Biochemist: How does a small helical protein grip a surface where greasy side chains lie beside exposed backbone and charged groups? That is the problem at this site on a Pseudomonadota protein of the polyketide cyclase / dehydrase and lipid transport family.

The target is: MASVNLKQPLLVPADIVWGLIGQFNGVPDWHPAVEKCEIETKDGETIRHLALAGGGSIVERQTTHDGGARSYSYEILSPGPLPIANYKATITVHSKGSGCEVEWSSDFEAKGAAEGDAVAAVRGVYEAGFANLRKMFGAG

The starting minibinder, of 64 residues, is: SREIRRRIRLILYEILRILFELLQIARESGDDEAVRIIRRITRAVAEMLQEVNEEEEEEEEEEQ

Predicted complex (target, then binder):
């Protein structure tokens, strides 16, 4: 069992940042690795199909959404190029003074790679998204 | 002045709220061109907001 937990303070209030990153189907609007996102609703479940900028795809299912807490959770159904299995994650935007802090955390298992390489791959995805959020909103 | 910059910041926040709502609407309607236009406006507004925030940080440091 491996885990990643990254936090990014930003200069902009939580409700503004949540308005962008809290939309389950809006990943291409802020994460540079994702080119397109299509939503599938099947048997009461919300599934997003992410087309990656370099090619390939990832399929994810939303497991929770709580706009009041500015948090949602999801799990990967198809990991694409990531060497992982049983991935579950949560994104939360915490209010912090006049700004906010985005927390992105996950638990997973390495698959087809050493655990350290799987952790590095997941951290890389989170940091790429956070780098773009810093560019848009300013690091806190 | 600090008051004018605060008012500008609040206006930029309201513009971002509107842009993010429009972005959702455009995406759900399948209007890819509108999505691209709204993204570009959003980045420009976000850059202006970042500039305002940096100016206020500099002023607060000078007052310390």
């Amino acid at each position: 069992m491996a885990s990643v937990n990254l936090k990014q303070p930003l200069l902009v209030p939580a409700d503004i940042v949540w308005g962008l990153i809290g939309q389950f189907n809006g990943v291409p609007d802020w994460h540079p690795a994702v080119e397109k996102c299509e939503i599938e609703t099947k048997d009461g479940e919300t599934i997003r199909h992410l087309a990656l900028a370099g090619g390939g795809s990832i399929v994810e299912r939303q497991t929770t959404h709580d706009g009041g807490a500015r948090s949602y959770s999801y799990e990967i159904l198809s990991p694409g190029p990531l060497p992982i299995a049983n991935y579950k994650a949560t994104i939360t935007v915490h209010s912090k003074g006049s700004g906010c802090e985005v927390e992105w955390s996950s638990d997973f298992e390495a698959k087809g790679a050493a655990e350290g390489d799987a952790v590095a791959a997941v951290r890389g995805v989170y940091e790429a998204g956070f780098a773009n959020l810093r560019k848009m909103f300013g690091a806190g | 002045s600090r008051e004018i910059r605060r008012r500008i910041r609040l206006i930029l926040y309201e513009i971002l709220r509107i842009l993010f709502e429009l972005l959702q609407i455009a995406r759900e309607s399948g209007d890819d061109e509108a999505v691209r236009i709204i993204r570009r406006i959003t980045r420009a507004v976000a850059e202006m907001l970042q500039e305002v925030n940096e100016e206020e940080e500099e002023e607060e440091e000078e007052e310390q």

Structural biologist: It has to cover the hydrophobic surface while finding partners for polar groups that lose their water. On the binder's first helix, Y13, L16, R17 and F20 gather around target I16. Binder R27 and, from the second helix, R39 form salt bridges with target D29. All structures and outcomes here are computed rather than measured, and may be mistaken. Each candidate is compared with the parent, the best design so far.

Biochemist: Would the binder bind better or worse after A46I and E57L?

Structural biologist: Worse, by prediction. On the second helix, A46 rests against target M136, and isoleucine reaches target F137 too. Position 57 gives up a glancing contact with target L11. Meanwhile binder F20 loses target F137, and binder L49 loses target V12, so the added bulk may displace existing packing.

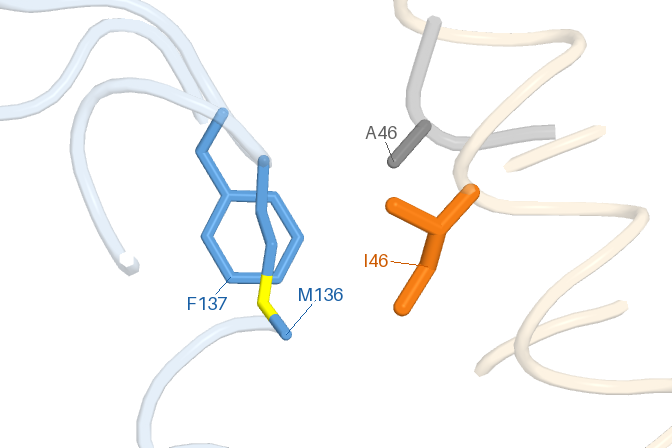
A46I beside target M136 and F137, with the old side chain gray, the new one orange and target residues blue. These views use one predicted model apiece and draw its polar contacts as dashes; the text counts only contacts that most of the models share.

Biochemist: Do R5Y and N53K improve complementarity with the target?

Structural biologist: Yes, predicted binding improves, and this becomes the parent. Binder N53 only grazes target L11 and V12, whereas the longer lysine hydrogen-bonds to the backbone of target L11 and F137. An ammonium group suits exposed carbonyl oxygens. Position 5 has no lasting target contact either way, so lysine is the likelier contributor, though the swaps come together.

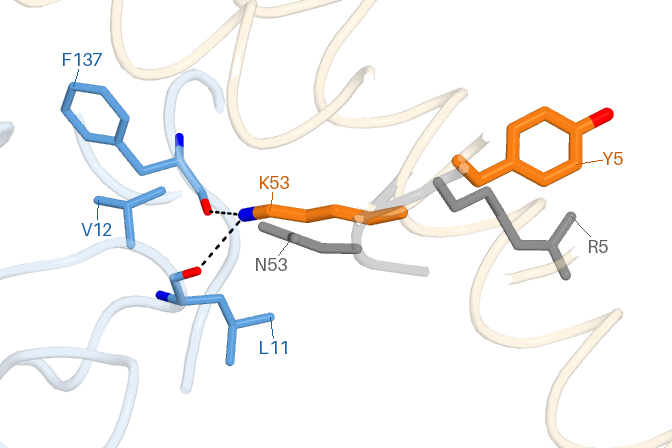
N53K and R5Y, shown with target L11, V12 and F137.

Biochemist: Would I regret ordering F20L with R39F?

Structural biologist: Probably; modelled binding gets far worse. Binder F20 lies across target I16, G19, L20 and F137, with a backbone hydrogen bond to target Q23. Leucine loses F137 and that bond. Phenylalanine at 39 meets target D29 and M136 but cannot replace the salt bridge, and binder L23 slips off D29. Both lost reach and lost charge could matter.

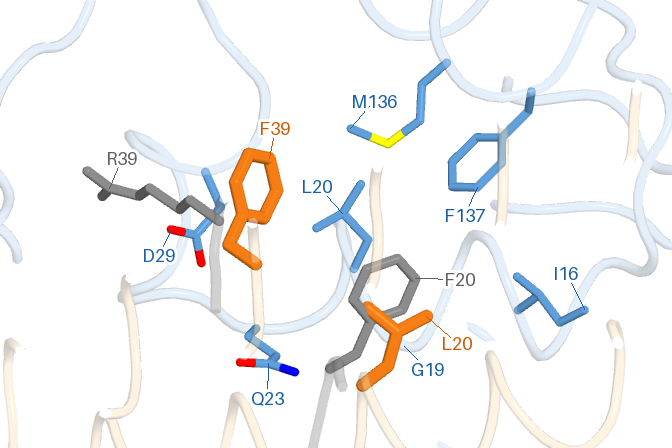
F20L and R39F among target I16, G19, L20, Q23, D29, M136 and F137.

Biochemist: If the binder carried L16I and R27Q, would binding get stronger?

Structural biologist: No, it is expected to weaken greatly. In the parent, L16 touches target I16, while R27 lies along target N25 and G26 and pairs with D29. The candidate cannot be placed reliably, so its contacts are unknown. Glutamine lacks arginine's charge and length, and isoleucine's branching suits helices less well than leucine's; either might contribute.

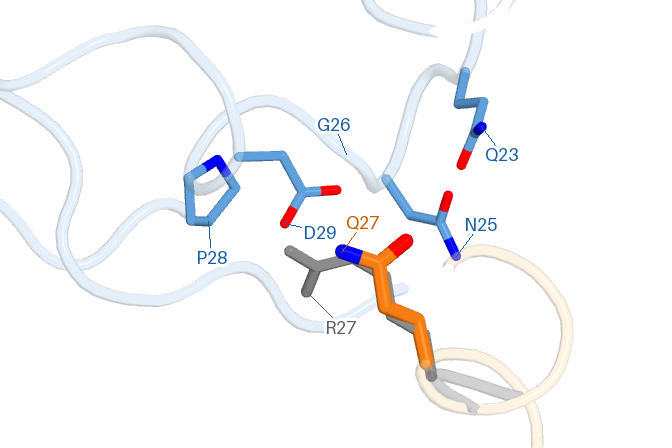
R27Q, with the candidate laid onto the parent's pose, near target Q23, N25, G26, P28 and D29.

Biochemist: Assume Q24S and Q50H are introduced. Is binding predicted to drop?

Structural biologist: Yes, it is predicted to drop. Binder Q24 rests on target Q23, which the shorter serine hardly reaches. Binder Q50 skims target K135 through G138, and histidine holds no contact there. Both helices seem to give up some surface without gaining anything.

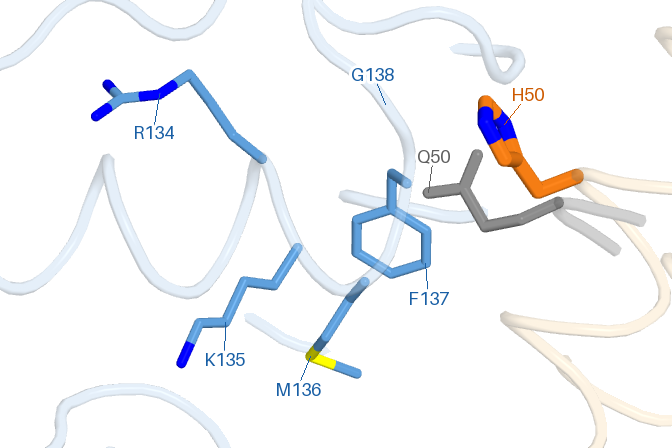
Q50H beside target R134 through G138.

Biochemist: Would ordering F20D with Q24E give me a better binder?

Structural biologist: No, a far worse one by prediction, with no dependable bound arrangement. Aspartate replaces the ring covering target I16, L20 and F137, and burying a carboxylate against hydrocarbon is costly. Glutamate adds another negative charge where the parent meets target Q23. I suspect the lost ring, but the pair cannot settle that.

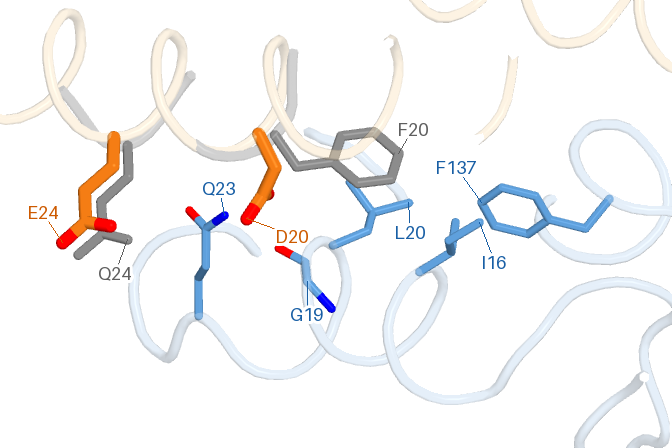
F20D and Q24E with target I16, G19, L20, Q23 and F137.

Biochemist: Is binding better or worse after F20Y and R39Y?

Structural biologist: Far worse, as computed. Binder Y20 keeps target I16, G19 and L20 but loses F137 and the bond to Q23. Binder Y39 trades the salt bridge for hydrogen bonds to target N132 and the D29 backbone. Binder A46 and Q50 gain packing on target F137 and G138 respectively, while K53 loses its bond to F137. Perhaps the hydroxyl at 20 fits poorly in a greasy patch, and neutral bonds at 39 cannot repay a lost charge pair.

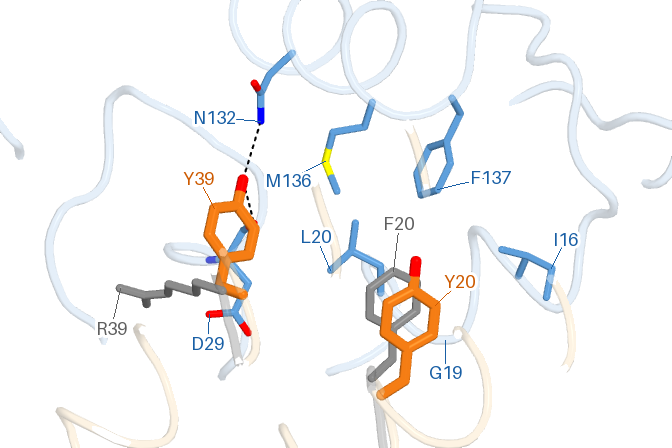
F20Y and R39Y among target I16, G19, L20, D29, N132, M136 and F137.

Biochemist: Do L23E and R39M make the surfaces more complementary?

Structural biologist: No, predicted binding worsens sharply, and no trustworthy placement emerges. In the parent, L23 and R39 both contact target D29. These swaps put an acid near that carboxylate and remove a positive partner, which plausibly turns attraction into repulsion.

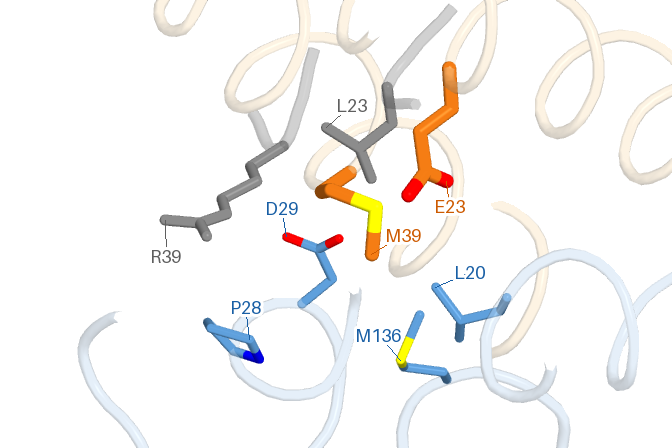
R39M and L23E with target L20, P28, D29 and M136.

Biochemist: Is F20I with R27M something I'd regret ordering?

Structural biologist: Probably; it is predicted to bind far worse, and its position on the target is uncertain. Isoleucine lacks the broad ring that spans target I16 and F137. Methionine might lie along target N25 and G26 as arginine does, but it cannot form the salt bridge to D29.

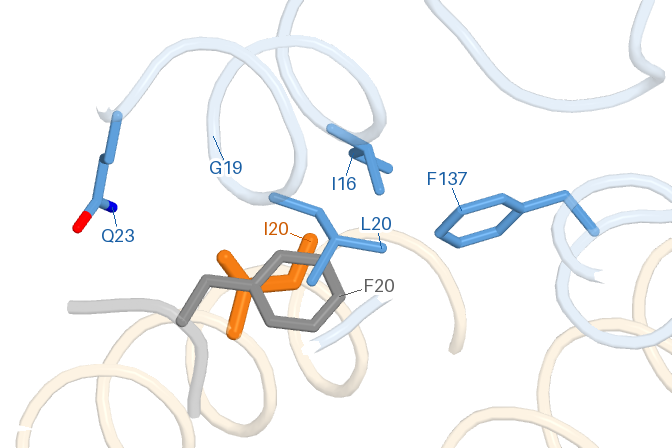
F20I with target I16, G19, L20, Q23 and F137.

Biochemist: Would carrying Q24H and Q50Y strengthen binding?

Structural biologist: No, modelled binding weakens a great deal. Binder H24 gains a hydrogen bond to target Q23, but Y50 loses glutamine's light contact around target F137. Elsewhere, binder R17 loses its salt bridge to target D15, F20 its backbone bond to target Q23, and R39 its packing on target P28. Such scattered losses suggest that the binder sits differently.

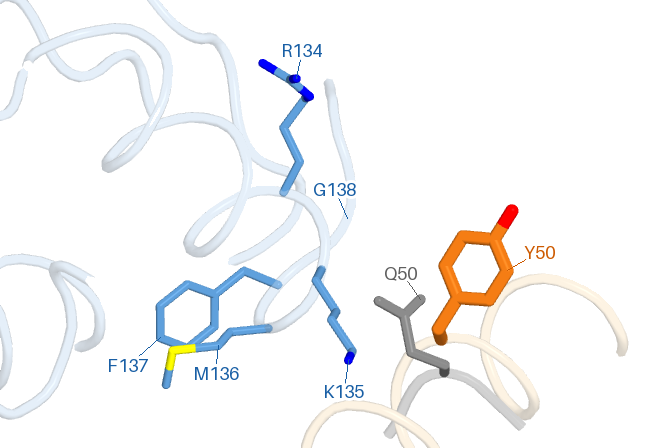
Q50Y beside target R134 through G138.

Biochemist: Suppose F20I and K53N go in. Is binding predicted to fall?

Structural biologist: Yes, it is predicted to fall. Isoleucine keeps target I16, G19 and L20 but loses F137 and the bond to Q23. Asparagine, back at 53, merely brushes target L11 and loses lysine's backbone bonds. The decline is milder than when F20I accompanies R27M, hinting that R27 is harder to spare than K53.

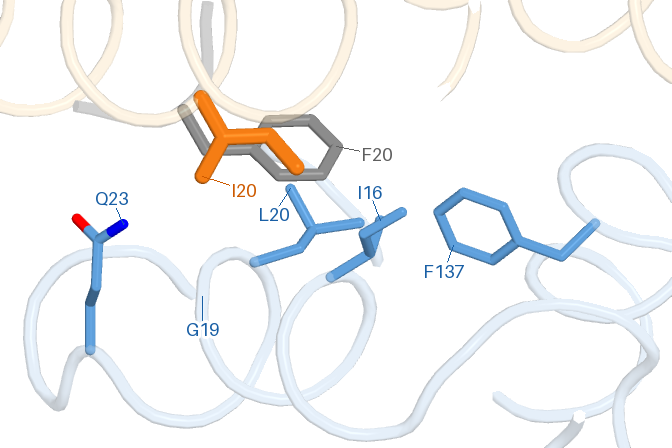
F20I shown against target I16, G19, L20, Q23 and F137.

Biochemist: Would F20Q with R39K give me a better binder than the parent?

Structural biologist: No, the prediction is a much worse one, without a reliable complex to inspect. Glutamine offers a polar amide to the hydrophobic patch around target I16. Lysine keeps a charge for target D29 but lacks arginine's flat guanidinium group. With position 20 also changed, I cannot say whether lysine alone would serve.

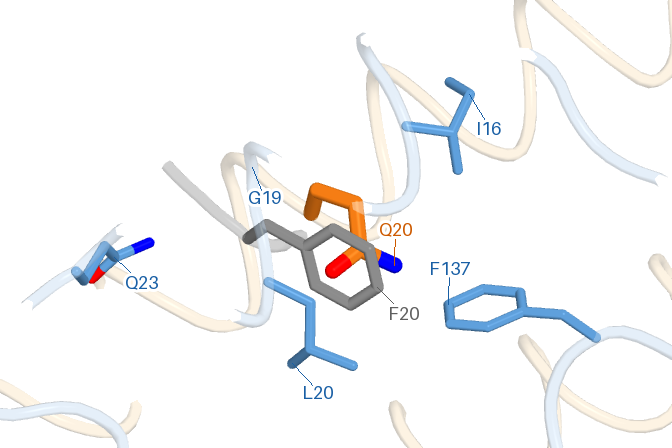
F20Q with target I16, G19, L20, Q23 and F137.

Biochemist: Would it bind better or worse after Y13E and R39F?

Structural biologist: Much worse, the prediction says. Binder Y13 covers target V12, P13 and I16, and glutamate lets go of V12. Binder F39 touches target D29 but loses the salt bridge and the contact with target P28. F20 is unchanged here, so its ring apparently cannot make up for these losses.

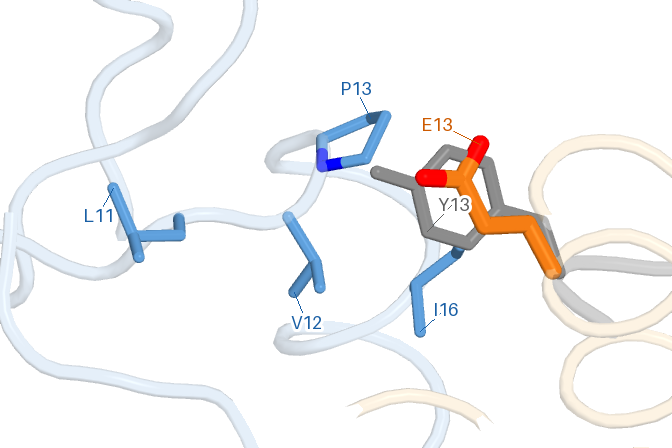
Y13E beside target L11, V12, P13 and I16.

Biochemist: Do I37E and Q50L improve the fit to the target?

Structural biologist: Yes, computed binding improves, and both swaps join R5Y and N53K in the parent. Leucine settles against target F137 and G138, which glutamine only skims, so a nonpolar, nonaromatic side chain seems to suit that spot. Position 37 makes no sustained contact before or after. Binder D32 gains a salt bridge to target K36, and binder R43 a hydrogen bond to target N132. Binder K53 now packs against target L11 but loses its bond to F137, while binder Y13 and Q24 lose packing on target V12 and Q23 respectively. Neither swap can take sole credit.

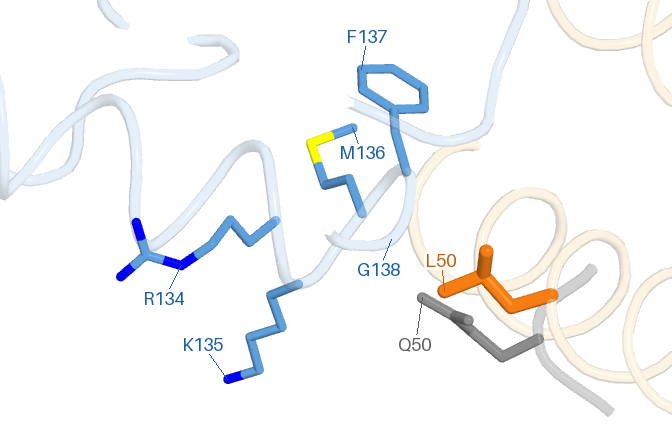
Q50L beside target R134 through G138.

Biochemist: Would I regret ordering Q24N and V35H, binding-wise?

Structural biologist: Not really; predicted binding is about the same, and the parent stays. Position 24 still grazes target Q23, and now N25 too. Histidine hydrogen-bonds to target D29, which valine scarcely reaches. However, binder F20 loses its backbone bond to target Q23, and R39 its packing on target P28, so gains and losses may cancel.

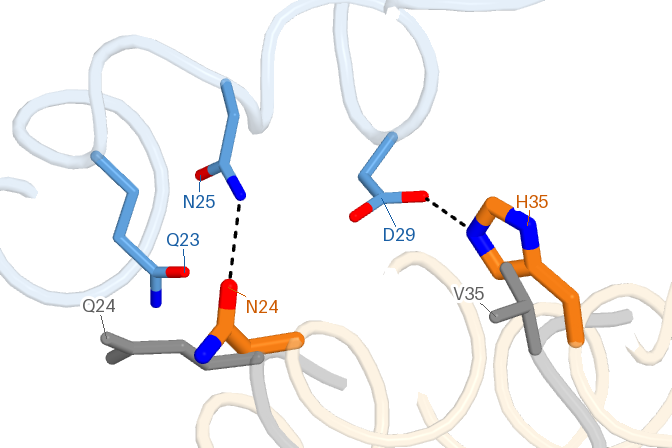
Q24N and V35H with target Q23, N25 and D29.

Biochemist: If the binder carried E28D and A46I, would it hold more tightly?

Structural biologist: No, it is expected to hold far more weakly. Position 28 goes from no lasting contact to brushing target N25. Isoleucine again adds target F137 to M136, and binder Q24 regains target Q23. But binder L23, R39 and R43 lose contacts with target D29, P28 and N132 respectively. Both candidates with A46I lose contacts elsewhere, suggesting that it acts as a wedge, although neither isolates it.

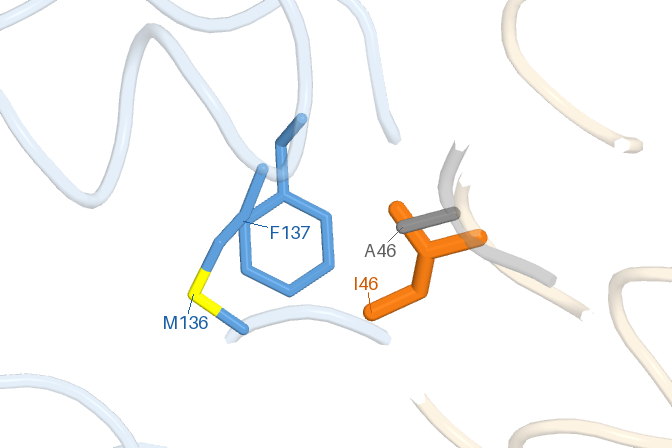
A46I against target M136 and F137.

Biochemist: Assume L23F and R39M are introduced. Does predicted binding drop?

Structural biologist: Yes, it is predicted to drop steeply, leaving no credible bound geometry. The parent's L23 leans on target D29, and R39 lies over target P28 and D29 while forming its salt bridge. Phenylalanine may crowd that area, and methionine offers the carboxylate no countercharge.

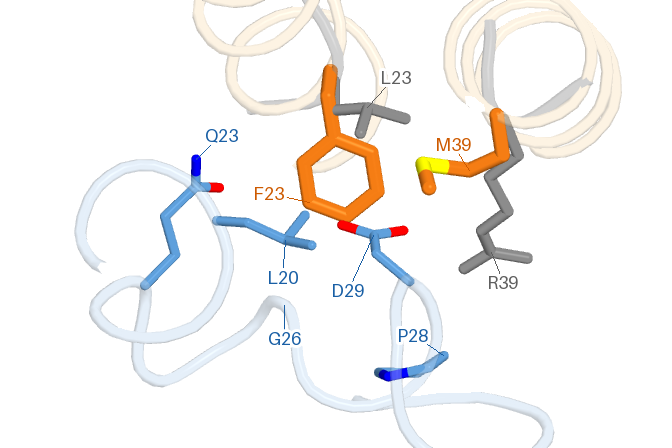
R39M and L23F, with the candidate laid onto the parent's pose, near target L20, Q23, G26, P28 and D29.

Biochemist: Which design comes out best overall?

Structural biologist: The one carrying R5Y, I37E, Q50L and N53K. It is predicted to bind better than the starting design, and its interface is modelled with confidence.

Its sequence is: SREIYRRIRLILYEILRILFELLQIARESGDDEAVREIRRITRAVAEMLLEVKEEEEEEEEEEQ

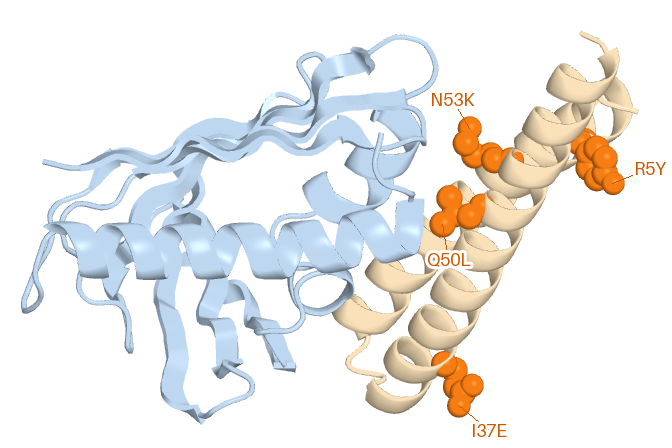
The whole final complex, with the target pale blue, the binder pale orange and side chains that differ from the start as orange spheres.

Biochemist: So what does this target want from a binder?

Structural biologist: The predictions favor a hydrophobic center with polar anchors on either side, though paired swaps make each assignment an inference. Phenylalanine at binder position 20 covers target I16, G19, L20 and F137, supported by binder Y13, L16 and R17 around target I16. Arginines at 27 and 39 pair with target D29, with leucine at 23 alongside. The second helix does best with a small alanine at 46 against target M136, leucine at 50 on target F137 and G138, and lysine at 53 reaching the backbone of target L11. Binder D32 and R43 add polar links to target K36 and N132.

The predictions argue against replacing binder F20, R27 or R39, even with similar residues. They also disfavor an acid at 13, an acid or ring at 23, isoleucine at 46, and histidine or tyrosine at 50. Above all, they discourage gaining a local contact at the expense of the ring's packing or the arginines' hold around target D29.